# Nanobody mutants against a DUF2325 domain-containing protein from Bacillota

Target: MSIVVIGGDHLGSIEKNLYAVGVQELTHISGRNSPAKAKLAISKKTDAVLVLTDYINHNTAAMAKNLAKAHSIPLIFAKRSWTSVAEKLKSEGIIGR

Starting nanobody, numbered sequentially: QVQLVESGGGLVQPGGSLRLSCAASRSLSSFLIMGWYRQAPGKERESVASHNGAGYIDYADSVKGRFTISRDNAKNTVYLQMNSLKPEDTAVYYCTTMDRRTYDISWGQGTQVTVSS

Structure prediction before any mutation:
Amino acid sequence: MSIVVIGGDHLGSIEKNLYAVGVQELTHISGRNSPAKAKLAISKKTDAVLVLTDYINHNTAAMAKNLAKAHSIPLIFAKRSWTSVAEKLKSEGIIGR
Amino acid sequence: QVQLVESGGGLVQPGGSLRLSCAASRSLSSFLIMGWYRQAPGKERESVASHNGAGYIDYADSVKGRFTISRDNAKNTVYLQMNSLKPEDTAVYYCTTMDRRTYDISWGQGTQVTVSS
């Protein structure tokens, strides 16, 4: 499973927990400087795009929305906490439990 | 449907100041993100400032230290304080929001800012 995470400066425990629930490839793009990096990271192999809402600007959130739609990839918005991320990924059927 | 009405634009000399206002038809708490964009003639629309509901604020490098985004929740209004204005700040300034629940993006009609000697 391949997930692109957009937003925040760092993932903290979210990264470790994503690998623990079955994510095999994880790409993190900070919310500030990376429209080109997001375009390169999001591909037909991407299973979901996760946007962290606590530390994201409008331009990056809008770009993530447009890219996910263009590639028909699930787009998930969550707060920067494992509890919020896990609940959203479960509710969207990206991870089991 | 969200209505966004910008005001406070005008003509100002280089080094001057303006404060833009964006009155929203709903509580600001209903937005995930609020922001300001600008578009100069013949150029692409560019992000200027962004404020999310958790207090995260981001500015374009070209305006850092000169522009300040703020909000007044009681008035459902977002502000852009623009200081030390330069001719390259001349543009139409747009208020924008992203809905917290639907992630729909809304735009105002814009207010003209002209900086010239």

All structures and outcomes here come from computation, and none has been measured.

## Mutant 1

With aspartate 58 to alanine, methionine 98 to leucine and aspartate 104 to arginine, does the nanobody retain less affinity than the starting template?

Prediction: Yes, far less. No reliable pose emerges. In the template, Asp58 hydrogen-bonds to target Asn57, Met98 rests on target Ala61, and Asp104 forms a salt bridge with target Lys65, which arginine might repel.

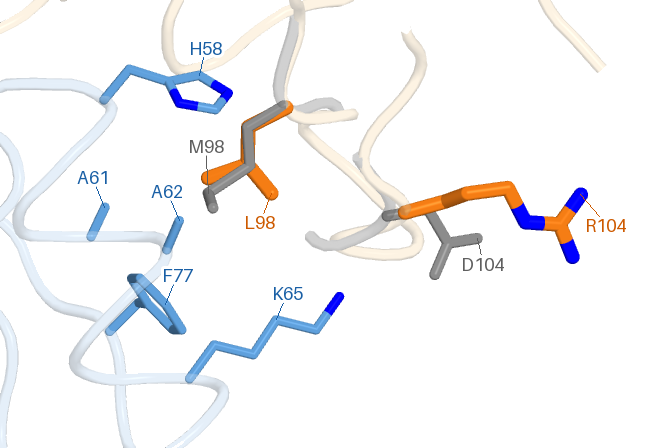
Methionine 98 to leucine and aspartate 104 to arginine are overlaid on the template pose near target Ala61 and Lys65 (old side chains gray, new orange, target blue). Only one of the repeated predictions is pictured each time, with dashes for its possible hydrogen bonds; the text counts only contacts that most of the models share.

## Mutant 2

Do isoleucine 33 to threonine, tyrosine 56 to arginine, isoleucine 57 to threonine and tyrosine 103 to histidine enhance affinity?

Prediction: Yes, and this becomes the template. In CDR1, Thr33 keeps isoleucine's packing on target Asn57 and His58, adds Ile56, and hydrogen-bonds to His58. Its hydroxyl may outweigh Arg56 losing target Ile56 and sitting near the like-charged target Arg32. His103 preserves tyrosine's contacts, and Thr57 makes no lasting ones.

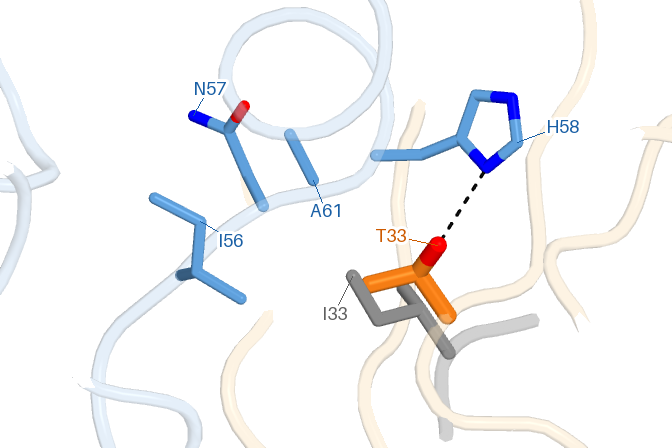
Isoleucine 33 to threonine is shown beside target Ile56, Asn57 and His58.

## Mutant 3

Is combining threonine 33 to isoleucine, arginine 56 to tyrosine and histidine 103 to tyrosine a downgrade?

Prediction: Yes, a downgrade. Tyr56 regains target Ile56, but Ile33 cannot hydrogen-bond to target His58. Only Thr57 remains from mutant 2, so that gain probably depends on one or more of the reverted positions.

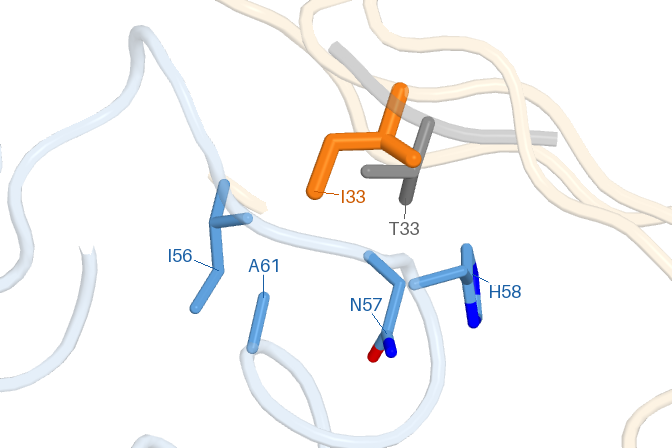
Threonine 33 to isoleucine appears with target Ile56, Asn57 and His58.

## Mutant 4

Is the mutant with serine 30 to aspartate, glycine 53 to leucine and alanine 54 to asparagine better, worse or tied?

Prediction: Far better, making it the template. In CDR2, Ala54 only grazes target Asp54, whereas asparagine's longer amide side chain reaches that residue's backbone for a hydrogen bond and packs against target Tyr55. Nanobody Asn52 also gains target Tyr55 and the Thr53 backbone. Asp30 and Leu53 lack stable contacts but could influence loop shape.

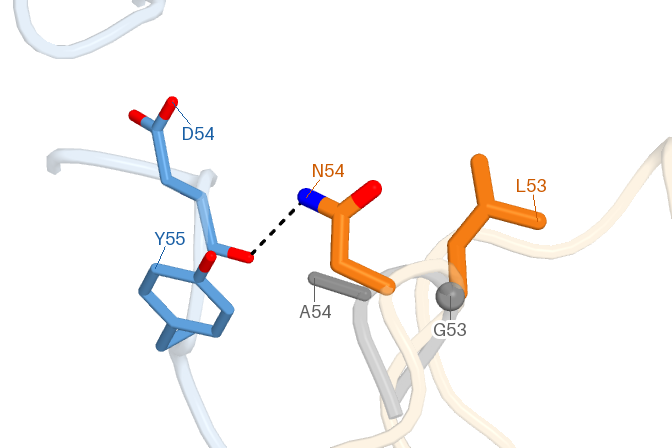
Alanine 54 to asparagine and glycine 53 to leucine are shown near target Asp54 and Tyr55.

## Mutant 5

Are threonine 33 to asparagine, asparagine 52 to aspartate and aspartate 58 to serine likely to hurt binding?

Prediction: Yes, badly. The pose shifts, and Asn33 holds only target His58. Asp52 and Ser58 both disengage. Aspartate lacks asparagine's donor group, which may explain the lost hydrogen bonds to the backbone of target Thr53 and Ile56.

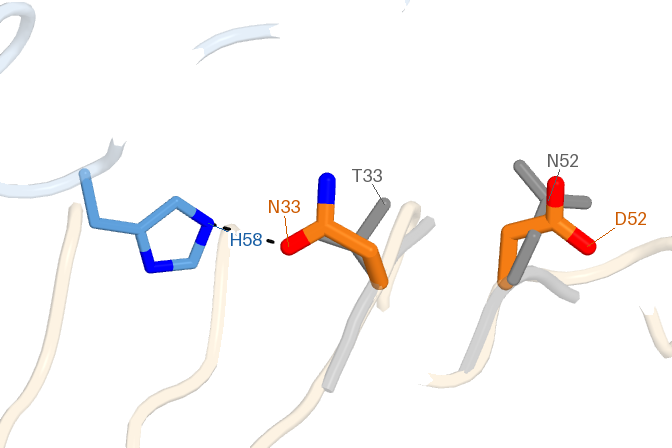
Threonine 33 to asparagine and asparagine 52 to aspartate appear with target His58, the template overlaid on the new pose.

## Mutant 6

Do leucine 32 to isoleucine, serine 50 to glycine, arginine 56 to glycine and aspartate 58 to asparagine leave less affinity?

Prediction: Yes, much less. Ile32 keeps target Thr53 and Phe77 but loses Ile56, while Asn58 still touches target Asn57. The glycines give up Ser50's hydrogen bond to the target His58 backbone and Arg56's packing on target Tyr55. Added flexibility may explain why nanobody Asn52 also loses contacts.

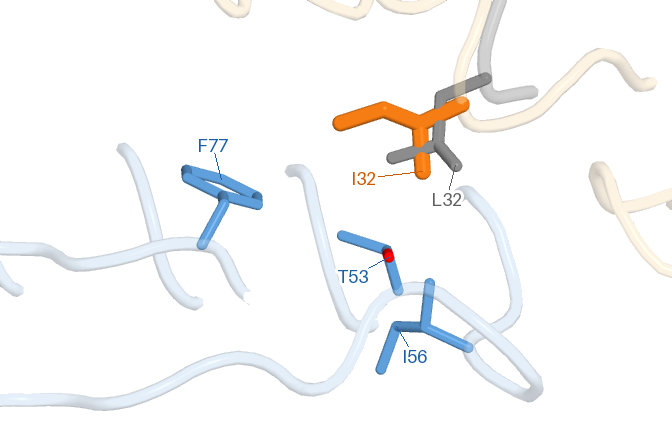
Leucine 32 to isoleucine is shown among target Thr53, Ile56 and Phe77.

## Mutant 7

Do threonine 33 to isoleucine, asparagine 54 to alanine, arginine 56 to tyrosine and histidine 103 to tyrosine enhance affinity?

Prediction: No, it is greatly diminished. The hydrogen bonds from position 33 to target His58 and from position 54 to the target Asp54 backbone disappear. The drop exceeds mutant 3's, hinting that Asn54 matters, although the templates differ.

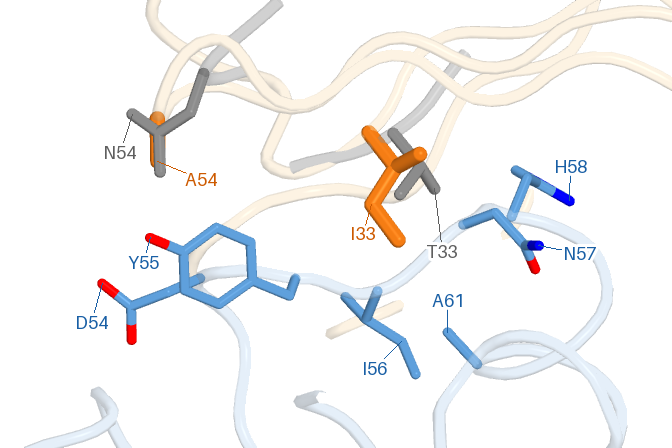
Threonine 33 to isoleucine and asparagine 54 to alanine appear with target Asp54, Tyr55 and His58.

## Mutant 8

Is combining leucine 32 to serine, serine 50 to asparagine, asparagine 54 to proline and methionine 98 to glutamate a downgrade?

Prediction: Yes, a steep one, with no dependable pose. Leu32 and Met98 both lean on target Phe77 in the template, and polar replacements probably suit that aromatic surface poorly. Proline also removes Asn54's amide.

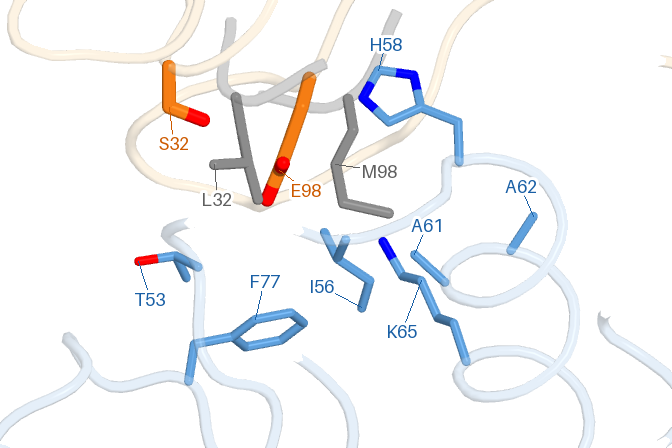
Methionine 98 to glutamate and leucine 32 to serine are shown near target Thr53, Ala61 and Phe77.

## Mutant 9

Is the mutant with arginine 56 to lysine, histidine 103 to leucine, aspartate 104 to alanine and isoleucine 105 to tyrosine better, worse or tied?

Prediction: Far worse. Its placement is uncertain. In the template's CDR3, His103 lies against target Phe77 and Ile105 against target Ala62. Leucine gives up a ring, and tyrosine may crowd the target helix.

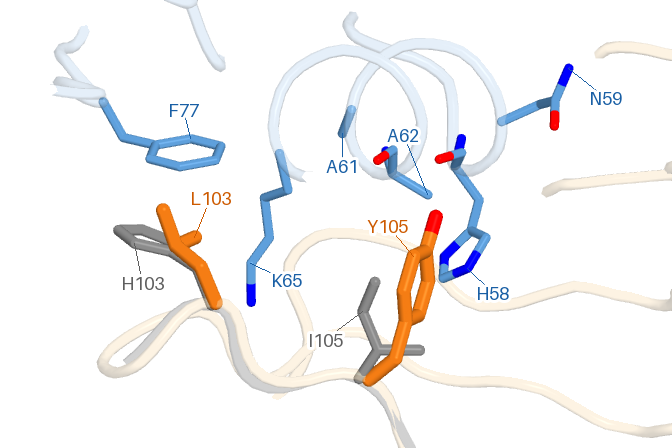
Isoleucine 105 to tyrosine and histidine 103 to leucine are overlaid on the template pose near target Ala62, Lys65 and Phe77.

## Mutant 10

Are threonine 33 to lysine, methionine 34 to glycine, threonine 97 to arginine and aspartate 104 to leucine likely to hurt binding?

Prediction: Yes, severely. No convincing complex forms. Lysine may be too long for Thr33's place against target Ile56, Asn57 and His58. The other replaced residues only brush the target, though glycine could loosen the fold.

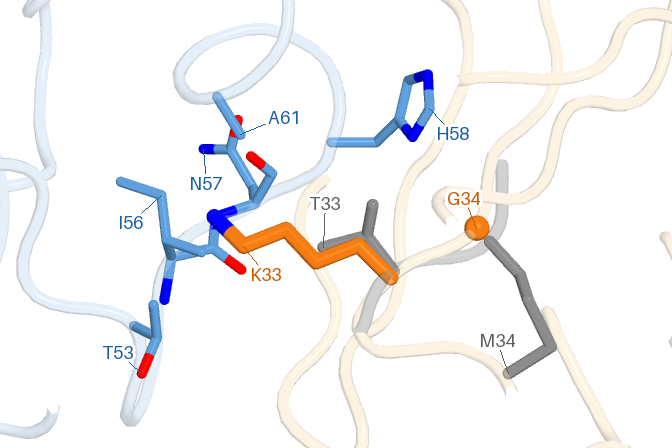
Threonine 33 to lysine and methionine 34 to glycine are overlaid on the template pose near target Ile56 and His58.

## Mutant 11

Do leucine 32 to phenylalanine, serine 50 to asparagine and isoleucine 105 to valine leave less affinity?

Prediction: Yes, far less, and the pose is unresolved. Larger residues may not fit where Leu32 meets target Thr53, Ile56 and Phe77, or where Ser50 meets target Asn57. Valine might fall short of target Ala62.

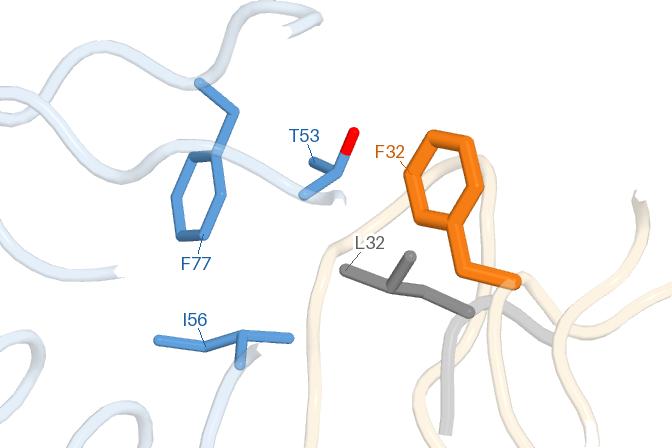
Leucine 32 to phenylalanine is shown with target Thr53, Ile56 and Phe77.

## Mutant 12

Do threonine 33 to serine, serine 50 to glycine and asparagine 54 to proline enhance affinity?

Prediction: No, it falls sharply. Ser33 still hydrogen-bonds to target His58 but leaves Ile56 and Asn57, suggesting that threonine's methyl group supplies packing. Gly50 and Pro54 lose their predecessors' backbone-directed hydrogen bonds.

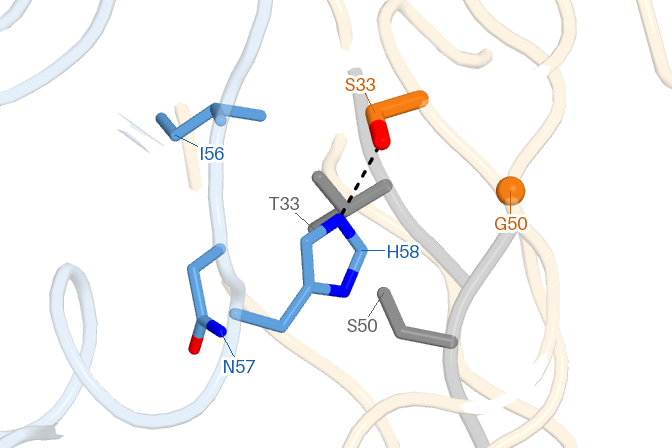
Threonine 33 to serine and serine 50 to glycine appear beside target Ile56, Asn57 and His58.

## Mutant 13

Is combining asparagine 52 to methionine, methionine 98 to lysine and aspartate 104 to leucine a downgrade?

Prediction: Yes, a large one, without a trustworthy pose. Methionine cannot reproduce Asn52's amide hydrogen bonds, and Lys98 would bring charge to nonpolar target Ala61 and Phe77.

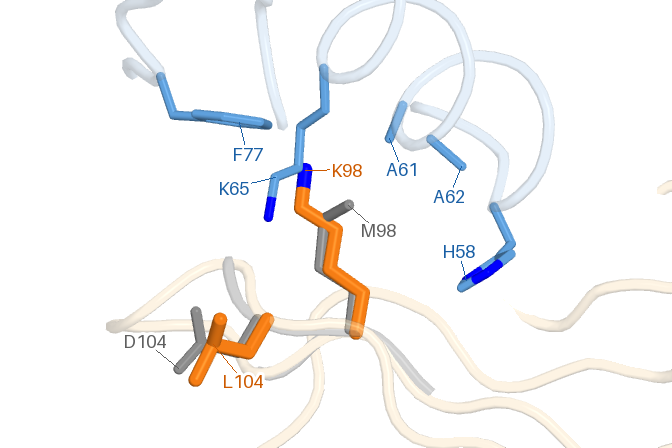
Methionine 98 to lysine and aspartate 104 to leucine are overlaid on the template pose near target Ala61, Lys65 and Phe77.

## Mutant 14

Is the mutant with threonine 33 to isoleucine, arginine 56 to lysine and aspartate 104 to threonine better, worse or tied?

Prediction: Far worse, with no settled placement. Ile33 lacks the hydroxyl for target His58, yet other designs carrying it still dock. The template's contacts do not fully explain this collapse.

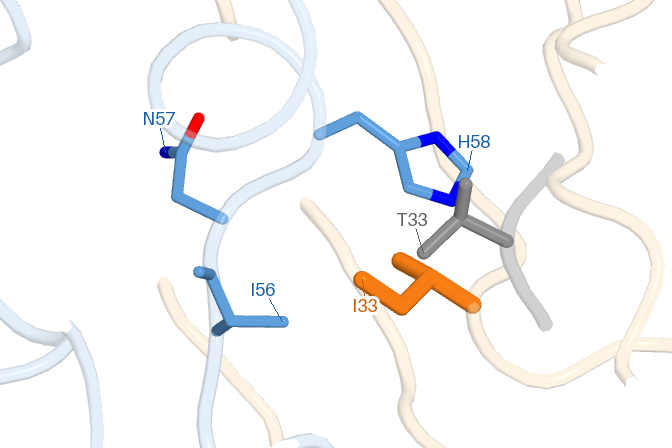
Threonine 33 to isoleucine is shown against target Ile56, Asn57 and His58.

## Mutant 15

Are leucine 32 to histidine, threonine 33 to isoleucine, asparagine 52 to tyrosine and aspartate 58 to glycine likely to hurt binding?

Prediction: Yes, greatly. No credible pose appears. All the replaced residues touch the target loop running from Thr53 to Asn57, and bulky Tyr52 may not fit where asparagine reaches that backbone.

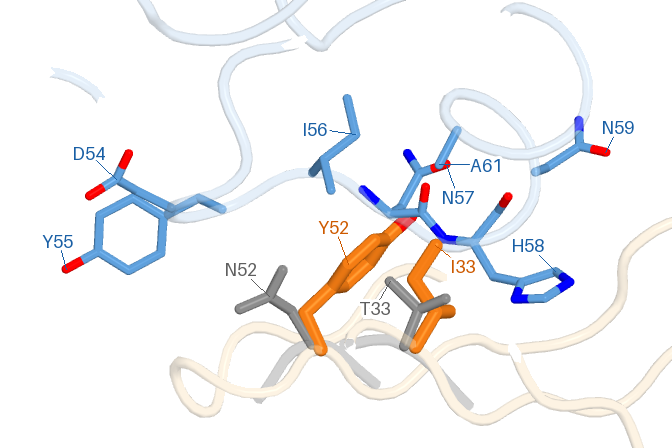
Asparagine 52 to tyrosine and threonine 33 to isoleucine are overlaid on the template pose near target Tyr55, Ile56 and His58.

## Mutant 16

Do serine 50 to asparagine, asparagine 52 to threonine and isoleucine 105 to tyrosine leave less affinity?

Prediction: Yes, much less, and docking is uncertain. Thr52 may be too short to bridge the backbone of target Thr53 and Ile56, while Asn50 and Tyr105 could crowd target Asn57 and Ala62.

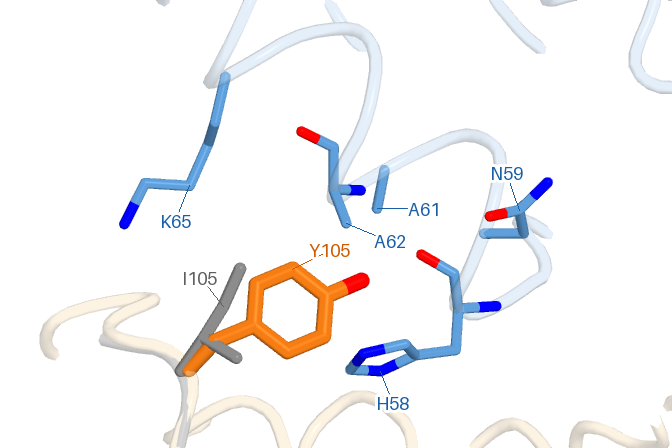
Isoleucine 105 to tyrosine is overlaid on the template pose near target Ala62 and Lys65.

## Mutant 17

Do serine 50 to aspartate, asparagine 52 to leucine and asparagine 54 to aspartate enhance affinity?

Prediction: No, it is much diminished. Asp50 keeps serine's contacts, Leu52 packs along target Tyr55 to Asn57, and nanobody Arg56 gains a salt bridge to target Asp9. However, positions 52 and 54 lose their hydrogen bonds to the target backbone, and Thr33 loses its bond to target His58. The new contacts apparently cannot compensate.

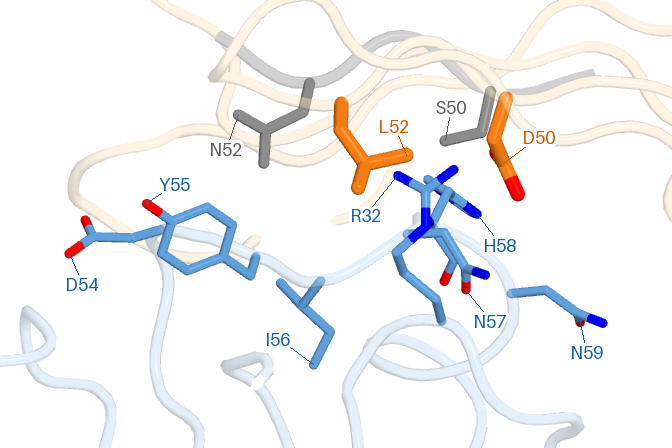
Asparagine 52 to leucine and serine 50 to aspartate appear with target Tyr55, Ile56, Asn57 and His58.

## What the predictions favor

The best design is mutant 4, which also carries mutant 2's mutations and is predicted to bind far better than the start: QVQLVESGGGLVQPGGSLRLSCAASRSLSDFLTMGWYRQAPGKERESVASHNLNGRTDYADSVKGRFTISRDNAKNTVYLQMNSLKPEDTAVYYCTTMDRRTHDISWGQGTQVTVSS

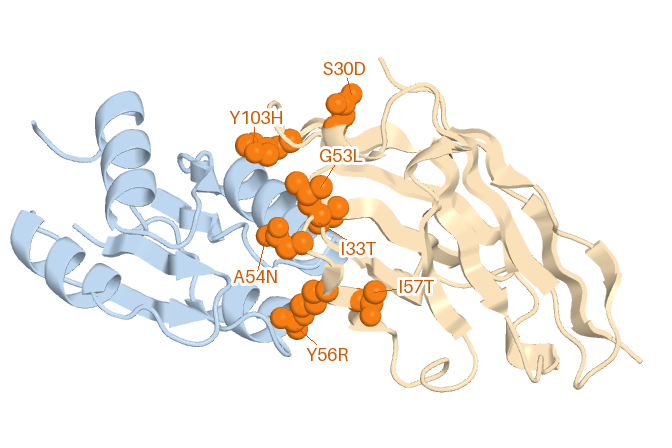
The final complex shows the target in pale blue, the nanobody in pale orange and its mutated side chains as orange spheres.

Because mutations come in groups, each preference is an inference. The predictions favor small polar residues along the target's Thr53 to His58 stretch: Thr33 for packing and hydrogen bonding at His58, with Ser50, Asn52 and Asn54 bonding to the backbone. Nanobody Tyr37, Ser47 and Thr96, never varied, hold target His58 and Asn59.

Target Phe77, Ala61 and Ala62 appear to suit the moderately sized, nonpolar Leu32, Met98 and Ile105. Nanobody His103 also rests on Phe77 and bonds through its backbone to target Lys65.

The models argue against removing the amides at nanobody positions 52 and 54, placing glycine at 50, charging 98, or adding bulk at 32, 33 or 105.